Designing a nanobody against an actinomycete PqqD family protein

How does a binder cover a surface that mixes oil and charge? This site, on a PqqD family protein from an Actinomycetes bacterium, combines nonpolar side chains with acidic ones. Burying the first kind is generally favorable, while taking water from the second has a cost. All structures and binding effects here are computational predictions, with no experimental measurement behind them.

Target sequence: MLDEIYTLRTPNVVSDEVGGETLAINLDTGAYYVIAPSALPVWRAISNGIRPSALLDDADDKRSAALSAFVEQVIAAGLVTASDIESTVDSSIEWNADGLLLQEFTDMADLLGLDPIHDADEVVGWPSANRPD

Starting nanobody (VHH) sequence: QVQLVESGGGLVQAGGSLRLSCAASGYTSSIFYRGWYRQAPGKERELVAGIFGSEGTTYYADSVKGRFTISRDNAKNTVYLQMNSLKPEDTAVYYCAAAEYRSGMEVYWGQGTQVTVSS

Predicted complex (target, then binder):
């Protein structure tokens, strides 16, 4: 896991900065993820072909555990895929174990026409004419 | 508060073209998604096309891919749907939507514009 190379799973995942935060949207599931500003250096590295293990200089159990948990979340969210192409970009990246925060939201699924599993028997959330919720 | 107004709907012969417009007022940099949806009588509203983020990544439903093109003019806060090779099955009320992110997602809808494709 930490010794593998990853890239953003395009075109199924789109990512952009919105209001000072970074969003990643999985178009297969309709889930979107808010990547904390403190996590952006790690996110950019992992999604662009830098091995997660290259972000660990010395044995630091707290940093290693946080990085492992973050990589697991990103893979489980379907945001990245395995790659054979390693980045050659300079990896002098500053990050903190406490800053690797990823929040999941599923309230865009209906907007993308994806049916959440919990409502398999009926359509949920089609909006009124004036203010859809 | 974002308000959306669609225009460009009408009656067209099969094989013809229409261009829909969706003008936004109150547009902010927190809007990360603009989309076109349609609802035919007796059917659920379905996504037609979407455009995401500052780079303008596009997404299309399989039923319209290759025939419809979503685009935008950020200076006018307007998104477009160019509809070519229209079929009777494209007959629907077309709605535009925008999604804004501020501590959570908020979605805005237009009132809709009718597109009718005759055989």
């Amino acid at each position: 896991m930490l010794d593998e190379i990853y890239t953003l799973r395009t075109p199924n995942v789109v990512s952009d900065e919105v209001g000072g935060e970074t969003l990643a949207i999985n178009l297969d599931t309709g889930a979107y993820y808010v990547i904390a500003p403190s996590a952006l250096p790690v996110w950019r590295a992992i999604s662009n072909g830098i091995r997660p293990s290259a972000l660990l200089d010395d044995a630091d159990d707290k940093r290693s555990a946080a990085l492992s948990a973050f990589v697991e979340q990103v893979i489980a969210a379907g945001l990245v895929t395995a790659s054979d192409i390693e980045s050659t970009v300079d990896s002098s990246i500053e990050w903190n174990a406490d800053g690797l925060l990823l929040q999941e939201f599923t309230d865009m699924a209906d907007l993308l026409g994806l049916d959440p599993i919990h409502d398999a028997d009926e359509v949920v959330g089609w909006p009124s004419a004036n203010r859809p919720d | 508060q974002v308000q959306l107004v669609e225009s460009g709907g009408g009656l067209v012969q099969a094989g013809g073209s229409l261009r829909l417009s969706c003008a936004a007022s109150g547009y902010t940099s927190s809007i990360f998604y603009r989309g076109w949806y349609r609802q035919a009588p007796g059917k659920e509203r379905e996504l037609v096309a979407g455009i995401f983020g500052s780079e303008g990544t596009t997404y299309y439903a399989d039923s319209v891919k290759g025939r419809f093109t979503i685009s935008r003019d950020n200076a006018k806060n307007t998104v477009y749907l160019q509809m070519n090779s229209l079929k009777p099955e494209d007959t629907a009320v077309y709605y535009c939507a925008a999604a804004e992110y501020r501590s959570g997602m908020e979605v805005y809808w237009g009132q809709g514009t009718q597109v009718t494709v005759s055989s």

Numbering runs sequentially along each chain and follows no antibody scheme. The target's strands present V14, V18, L23, I25, Y32, V34 and F105, along with the acids D16 and E21. Its L27 and D107 lie in loops, while M108, L111 and L112 are helical. Each variant is made from the baseline, meaning the best design so far, and is compared with it.

1. F52->Y. In CDR2 of the starting binder, F52 rests against the target's V14, I25, L27, M108 and L112. Adding a hydroxyl is predicted to be neutral, and the baseline stays. The tyrosine keeps V14, I25 and L27 but leaves the helical residues as the pose shifts. Other contacts rearrange, including a new hydrogen bond from the binder's Y101 to the target's E21, so gains and losses may cancel.

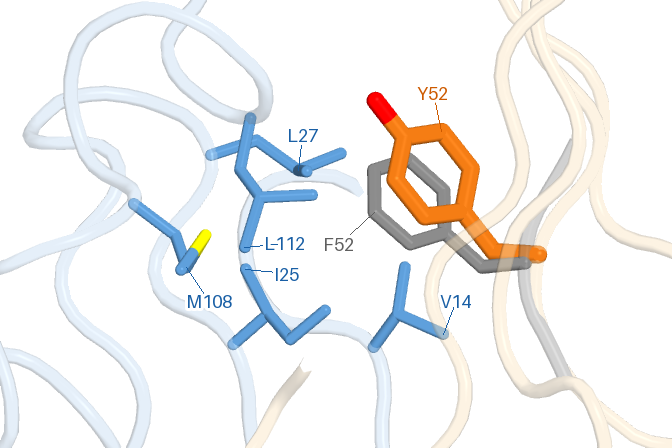
F52->Y, with the old side chain in gray, the new one in orange and target residues V14, I25, L27, M108 and L112 in blue. Throughout, dashed lines are the polar contacts of just the one model drawn; the text goes by what most predictions agree on, which may be fewer bonds.

2. Y33->R. The binder's Y33, in CDR1, lies against the target's helical M108, L111 and L112. This variant ranks far lower and is dropped. No reliable binding pose emerges, so there are no new contacts to inspect. A likely cause is that arginine brings a charge to a patch with nothing to neutralize it.

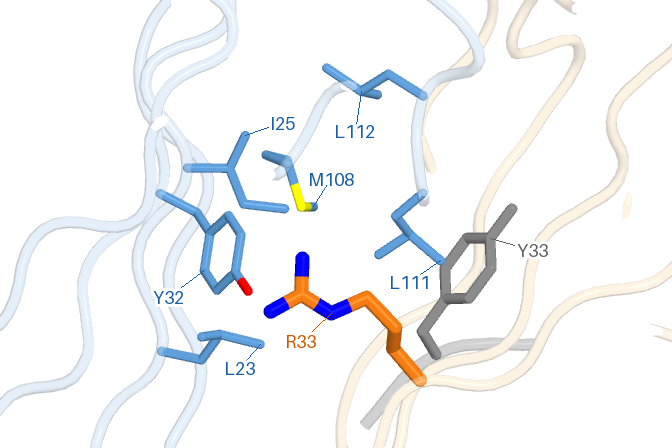
Y33->R, shown with target residues including M108, L111 and L112.

3. F32->N. Next door in CDR1, the binder's F32 covers the target's V18, L23, I25 and M108. The modelled interaction gets much weaker, and the edit is discarded. The model cannot place the binder with confidence. Asparagine is small and polar, and probably can neither fill the ring's space nor satisfy its amide among these nonpolar groups.

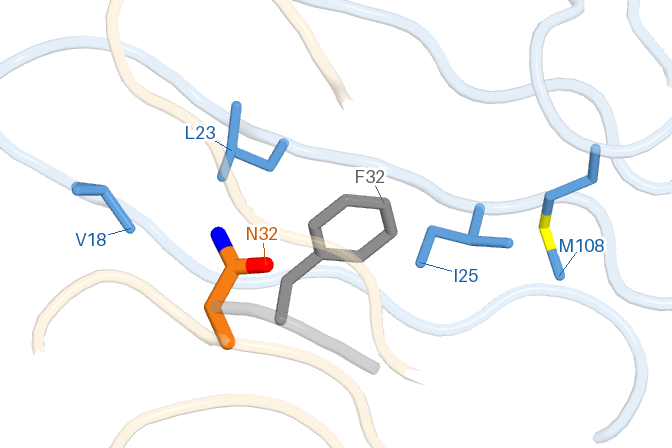
F32->N beside the target's V18, L23, I25 and M108.

4. F52->L. The binder's F52 spans the target from V14, I25 and L27 across to M108 and L112. With leucine the design ranks about the same, so phenylalanine stays. The pose moves and the smaller side chain touches only V14 and L27, while the binder's Y59 picks up the target's L112. Together with the tyrosine result, this suggests that the position does not depend on one exact shape.

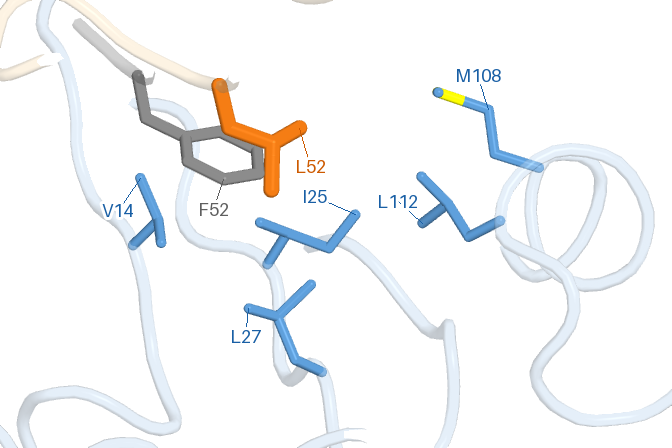
F52->L among target residues V14, I25, L27, M108 and L112.

5. M105->I. In CDR3, the binder's M105 contacts the target's Y32 and M108. The edit is predicted to be neutral and is not adopted. Isoleucine reaches the same partners, so a branched nonpolar chain of similar volume appears to do the job of methionine.

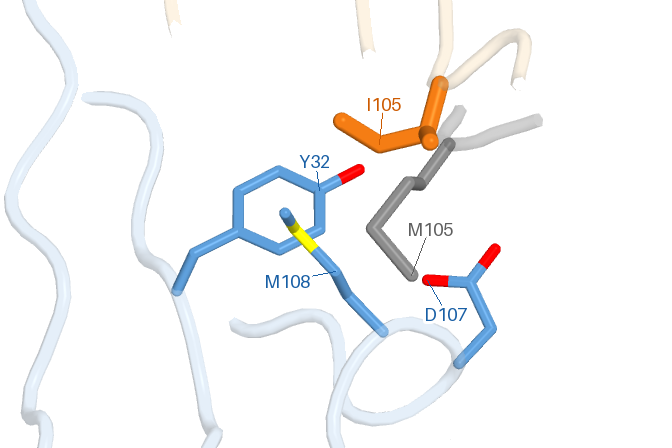
M105->I with the target's Y32, D107 and M108.

6. Y33->F. This edit takes the hydroxyl off the binder ring that meets the target's M108, L111 and L112. The ranking hardly moves, and the baseline keeps tyrosine. In a shifted pose, phenylalanine holds on to L111 alone. The hydroxyl thus seems dispensable, provided that an uncharged ring remains.

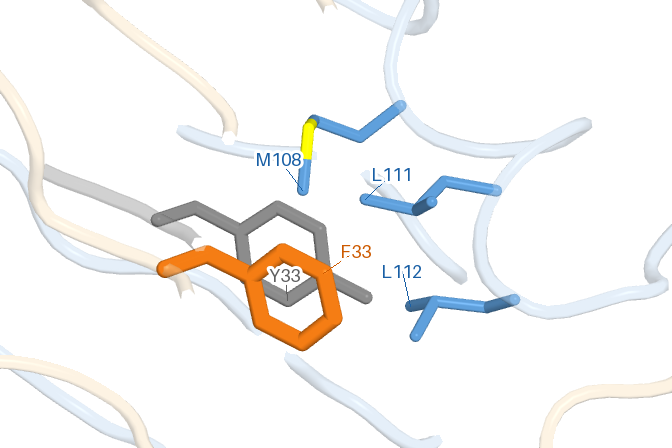
Y33->F next to the target's M108, L111 and L112.

7. Y59->D. The binder's Y59, in CDR2, only grazes the target's L27. The variant ranks higher and becomes the baseline. Aspartate makes no lasting contact with the target, so the contacts do not explain the gain. An indirect effect on the binder's own structure is possible but unproven.

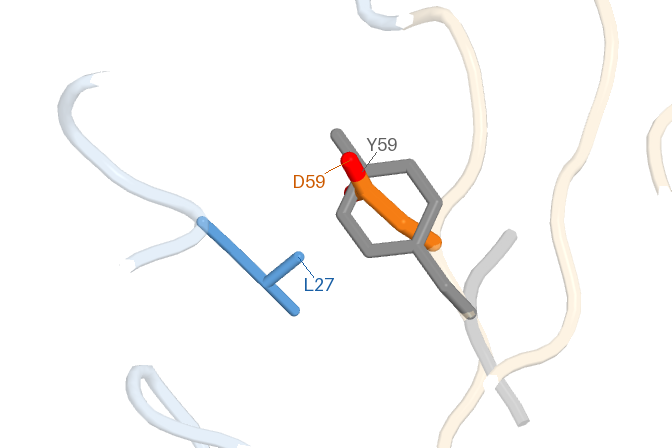
Y59->D near the target's L27.

8. Y33->K. On the baseline that now carries D59, the binder's Y33 still sits on the target's M108, L111 and L112. Lysine is predicted to be strongly deleterious and is rejected. As with arginine, no dependable pose is found. Since phenylalanine is tolerated, the likely trouble is the exchange of a ring for a flexible, charged chain, even though the target is acidic overall.

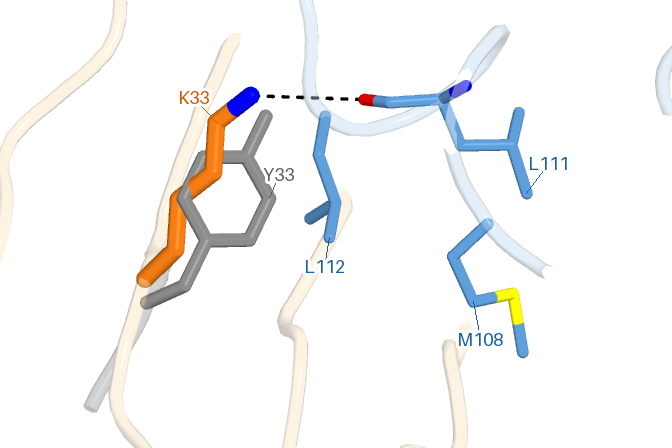
Y33->K, drawn with target residues M108, L111 and L112.

9. F32->V. Valine replaces the binder ring that lies over the target's V18, L23, I25 and M108. The design ranks far worse, with no trustworthy pose, and F32 remains. Valine is nonpolar, so polarity cannot be the common explanation for this result and the asparagine one. Both side chains are short, which points to a need for bulk or a flat ring.

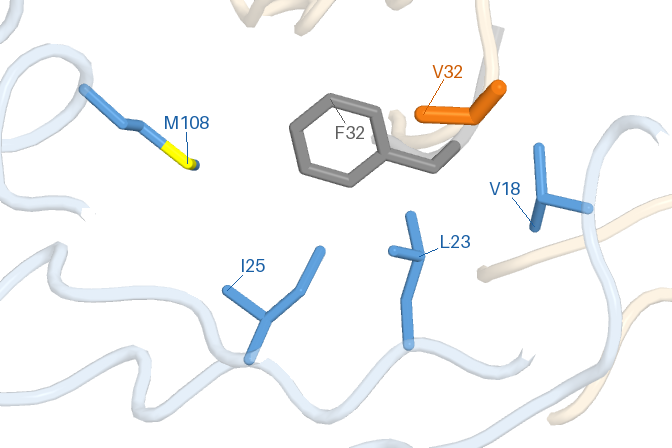
F32->V with the target's V18, L23, I25 and M108.

10. Y101->D. From CDR3, the binder's Y101 leans on the target's E21, L23, Y32 and V34. The modelled interaction becomes far weaker, and the baseline is unchanged. The complex has no well-defined pose. Aspartate removes a broad packing surface and probably puts a negative charge close to that of E21.

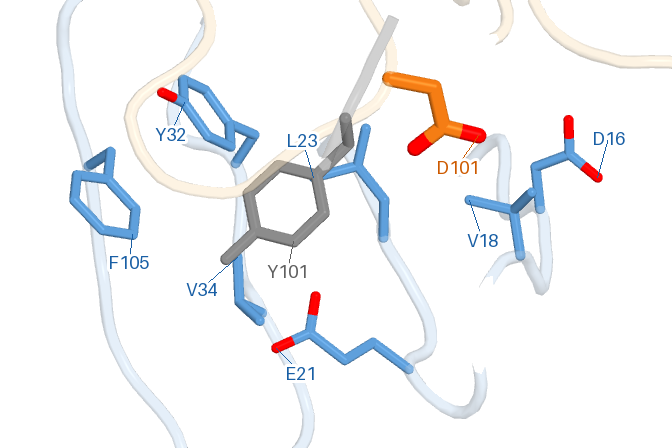
Y101->D amid target residues including E21, L23, Y32 and V34.

11. M105->N. In this baseline, the binder's M105 touches the target's D107 as well as Y32 and M108. The variant ranks much lower and is set aside. The pose shifts, and asparagine retains only D107. A salt bridge appears between the binder's R102 and the target's E21, but it evidently does not compensate. Given the isoleucine result, lost nonpolar packing is the probable cause.

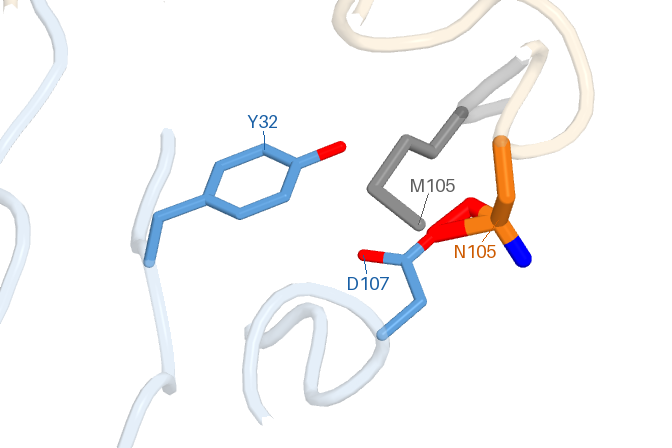
M105->N with the target's Y32 and D107, the old binder being overlaid on the new pose.

12. Y101->E. Glutamate, one carbon longer than aspartate, replaces the binder tyrosine that contacts the target's E21, L23, Y32 and V34. The edit is predicted to be severely deleterious and is not kept. Again the binder cannot be placed reliably. Extra reach does not help, presumably because the ring is still missing and the charge still opposes that of E21.

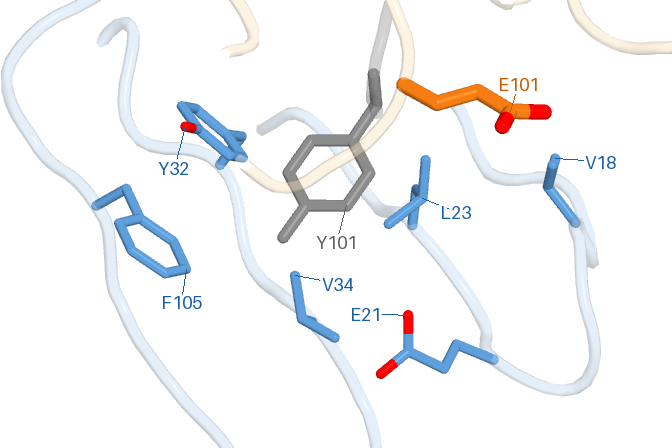
Y101->E with target residues including E21, L23, Y32 and V34.

13. Y101->W. Tryptophan takes the same binder position, where tyrosine meets the target's E21, L23, Y32 and V34. This edit is predicted to be beneficial, and it joins D59 in the baseline. The indole keeps L23, Y32 and V34, extends to the target's F105 and forms a hydrogen bond with E21. Elsewhere, the binder's F52 gains contact with the target's I25, while its F32 loses M108. Either the wider packing or the hydrogen bond could account for the improvement.

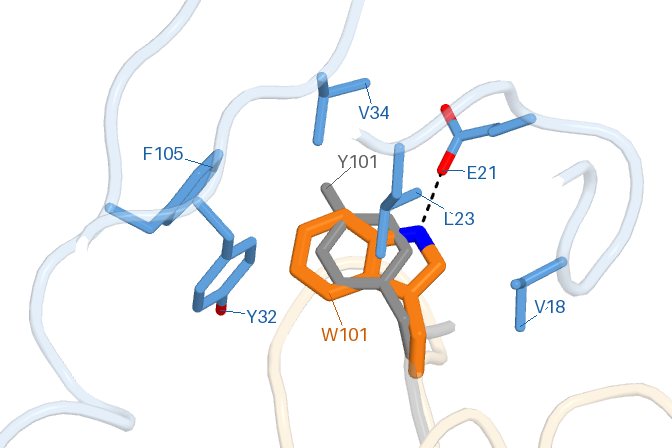
Y101->W, shown with the target's V18, E21, L23, Y32, V34 and F105.

14. S54->H. The binder's S54, in CDR2, hydrogen bonds to the target's D16 through both backbone and side chain. Histidine ranks about level with serine, which is retained. The backbone bond survives, and the ring now lies against D16 in place of the hydroxyl's bond. That side-chain bond appears replaceable, perhaps because water competes well for such groups.

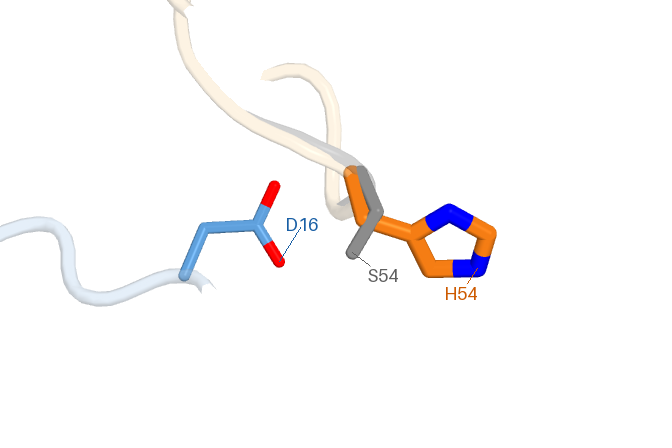
S54->H beside the target's D16.

15. W101->F. The binder's W101 hydrogen bonds to the target's E21 and rests on L23, Y32, V34 and F105. The modelled interaction is essentially unchanged, so tryptophan stays. Phenylalanine touches all the same residues without the hydrogen bond, and the backbone of the binder's M105 gains bonds to the target's Y32 and D107. Those may offset the loss, but the bond to E21 looks optional. What both rings share, and tyrosine lacked, is contact with the target's F105, which makes packing the likelier source of the earlier gain.

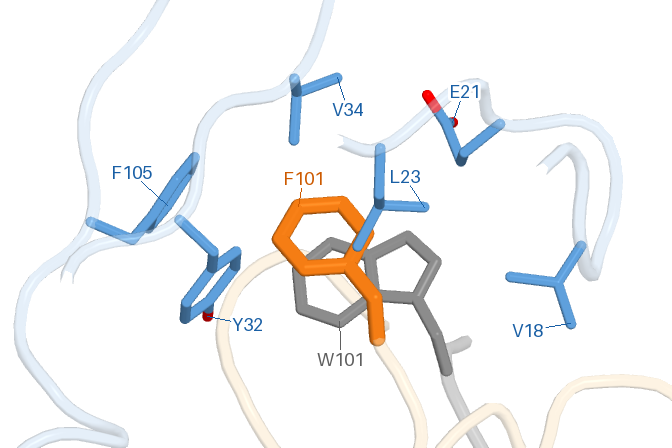
W101->F among the target's V18, E21, L23, Y32, V34 and F105.

16. M105->P. Proline replaces the binder methionine that lies against the target's Y32 and M108. The variant ranks far worse and is discarded. Proline still touches both residues, but the pose shifts: the binder's Y33 loses the target's M108 and its framework L47 loses L112, although its F32 regains M108. Proline restricts the backbone and lacks an amide hydrogen, so it may distort CDR3 in a way that isoleucine does not.

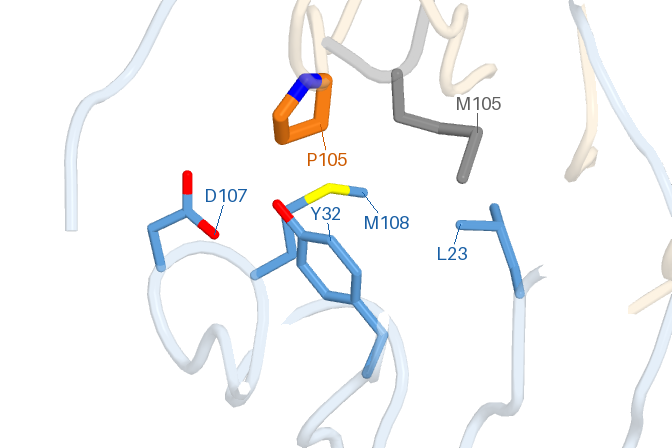
M105->P with target residues L23, Y32, D107 and M108.

17. G53->D. The binder's G53, in CDR2, just brushes the target's V14 and D16. The edit is predicted to be neutral, and glycine stays. Aspartate itself makes only marginal contact with D16. The binder's S54 gives up its bonds to D16 for one to the backbone of the target's S15, while the binder's F32 and F52 gain contact with M108. This edge of the interface seems able to trade one arrangement for another.

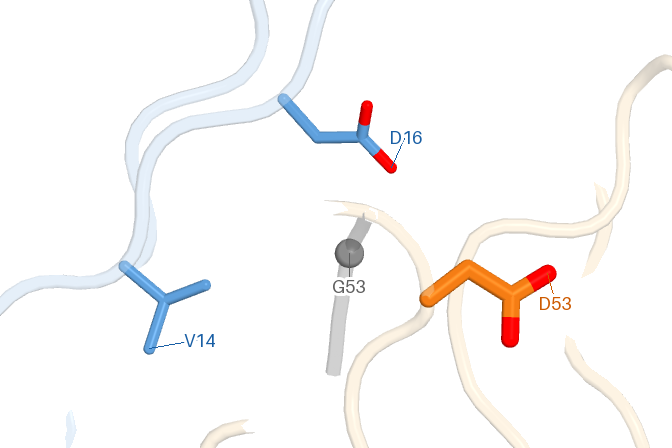
G53->D near the target's V14 and D16.

The best design overall carries Y59->D + Y101->W. It ranks far higher than the starting nanobody, and its predicted interface is of moderate confidence.

Final sequence: QVQLVESGGGLVQAGGSLRLSCAASGYTSSIFYRGWYRQAPGKERELVAGIFGSEGTTDYADSVKGRFTISRDNAKNTVYLQMNSLKPEDTAVYYCAAAEWRSGMEVYWGQGTQVTVSS

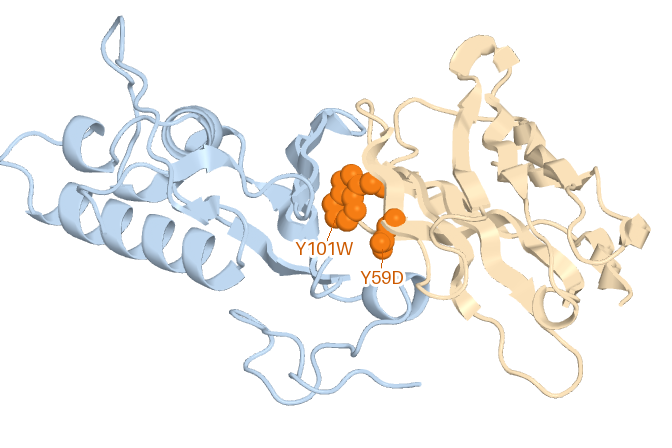
The whole final complex, with the target in pale blue, the binder in pale orange and the side chains that differ from the start as orange spheres.

For this target, the predictions favor an interface carried by aromatic and nonpolar side chains at binder positions 32, 33, 101 and 105. Position 32 wants a large ring such as phenylalanine over the target's V18, L23 and I25. Position 33 takes tyrosine or phenylalanine against the helical patch around the target's L111. Position 101 is best served by tryptophan or phenylalanine reaching the target's L23, Y32, V34 and F105. Position 105 suits methionine or isoleucine against the target's Y32 and M108.

The binder's CDR2 is more forgiving in the models. Position 52 accepts phenylalanine, tyrosine or leucine, the hydrogen bonds to the target's D16 can be exchanged, and aspartate is favored over tyrosine at 59 for reasons that remain unclear. The binder's Y37, L47, V107 and W109 also cover the target's L111 and L112, but no variant tests them. The predictions argue against short side chains at binder position 32, positive charges at 33, negative charges at 101, and asparagine or proline at 105.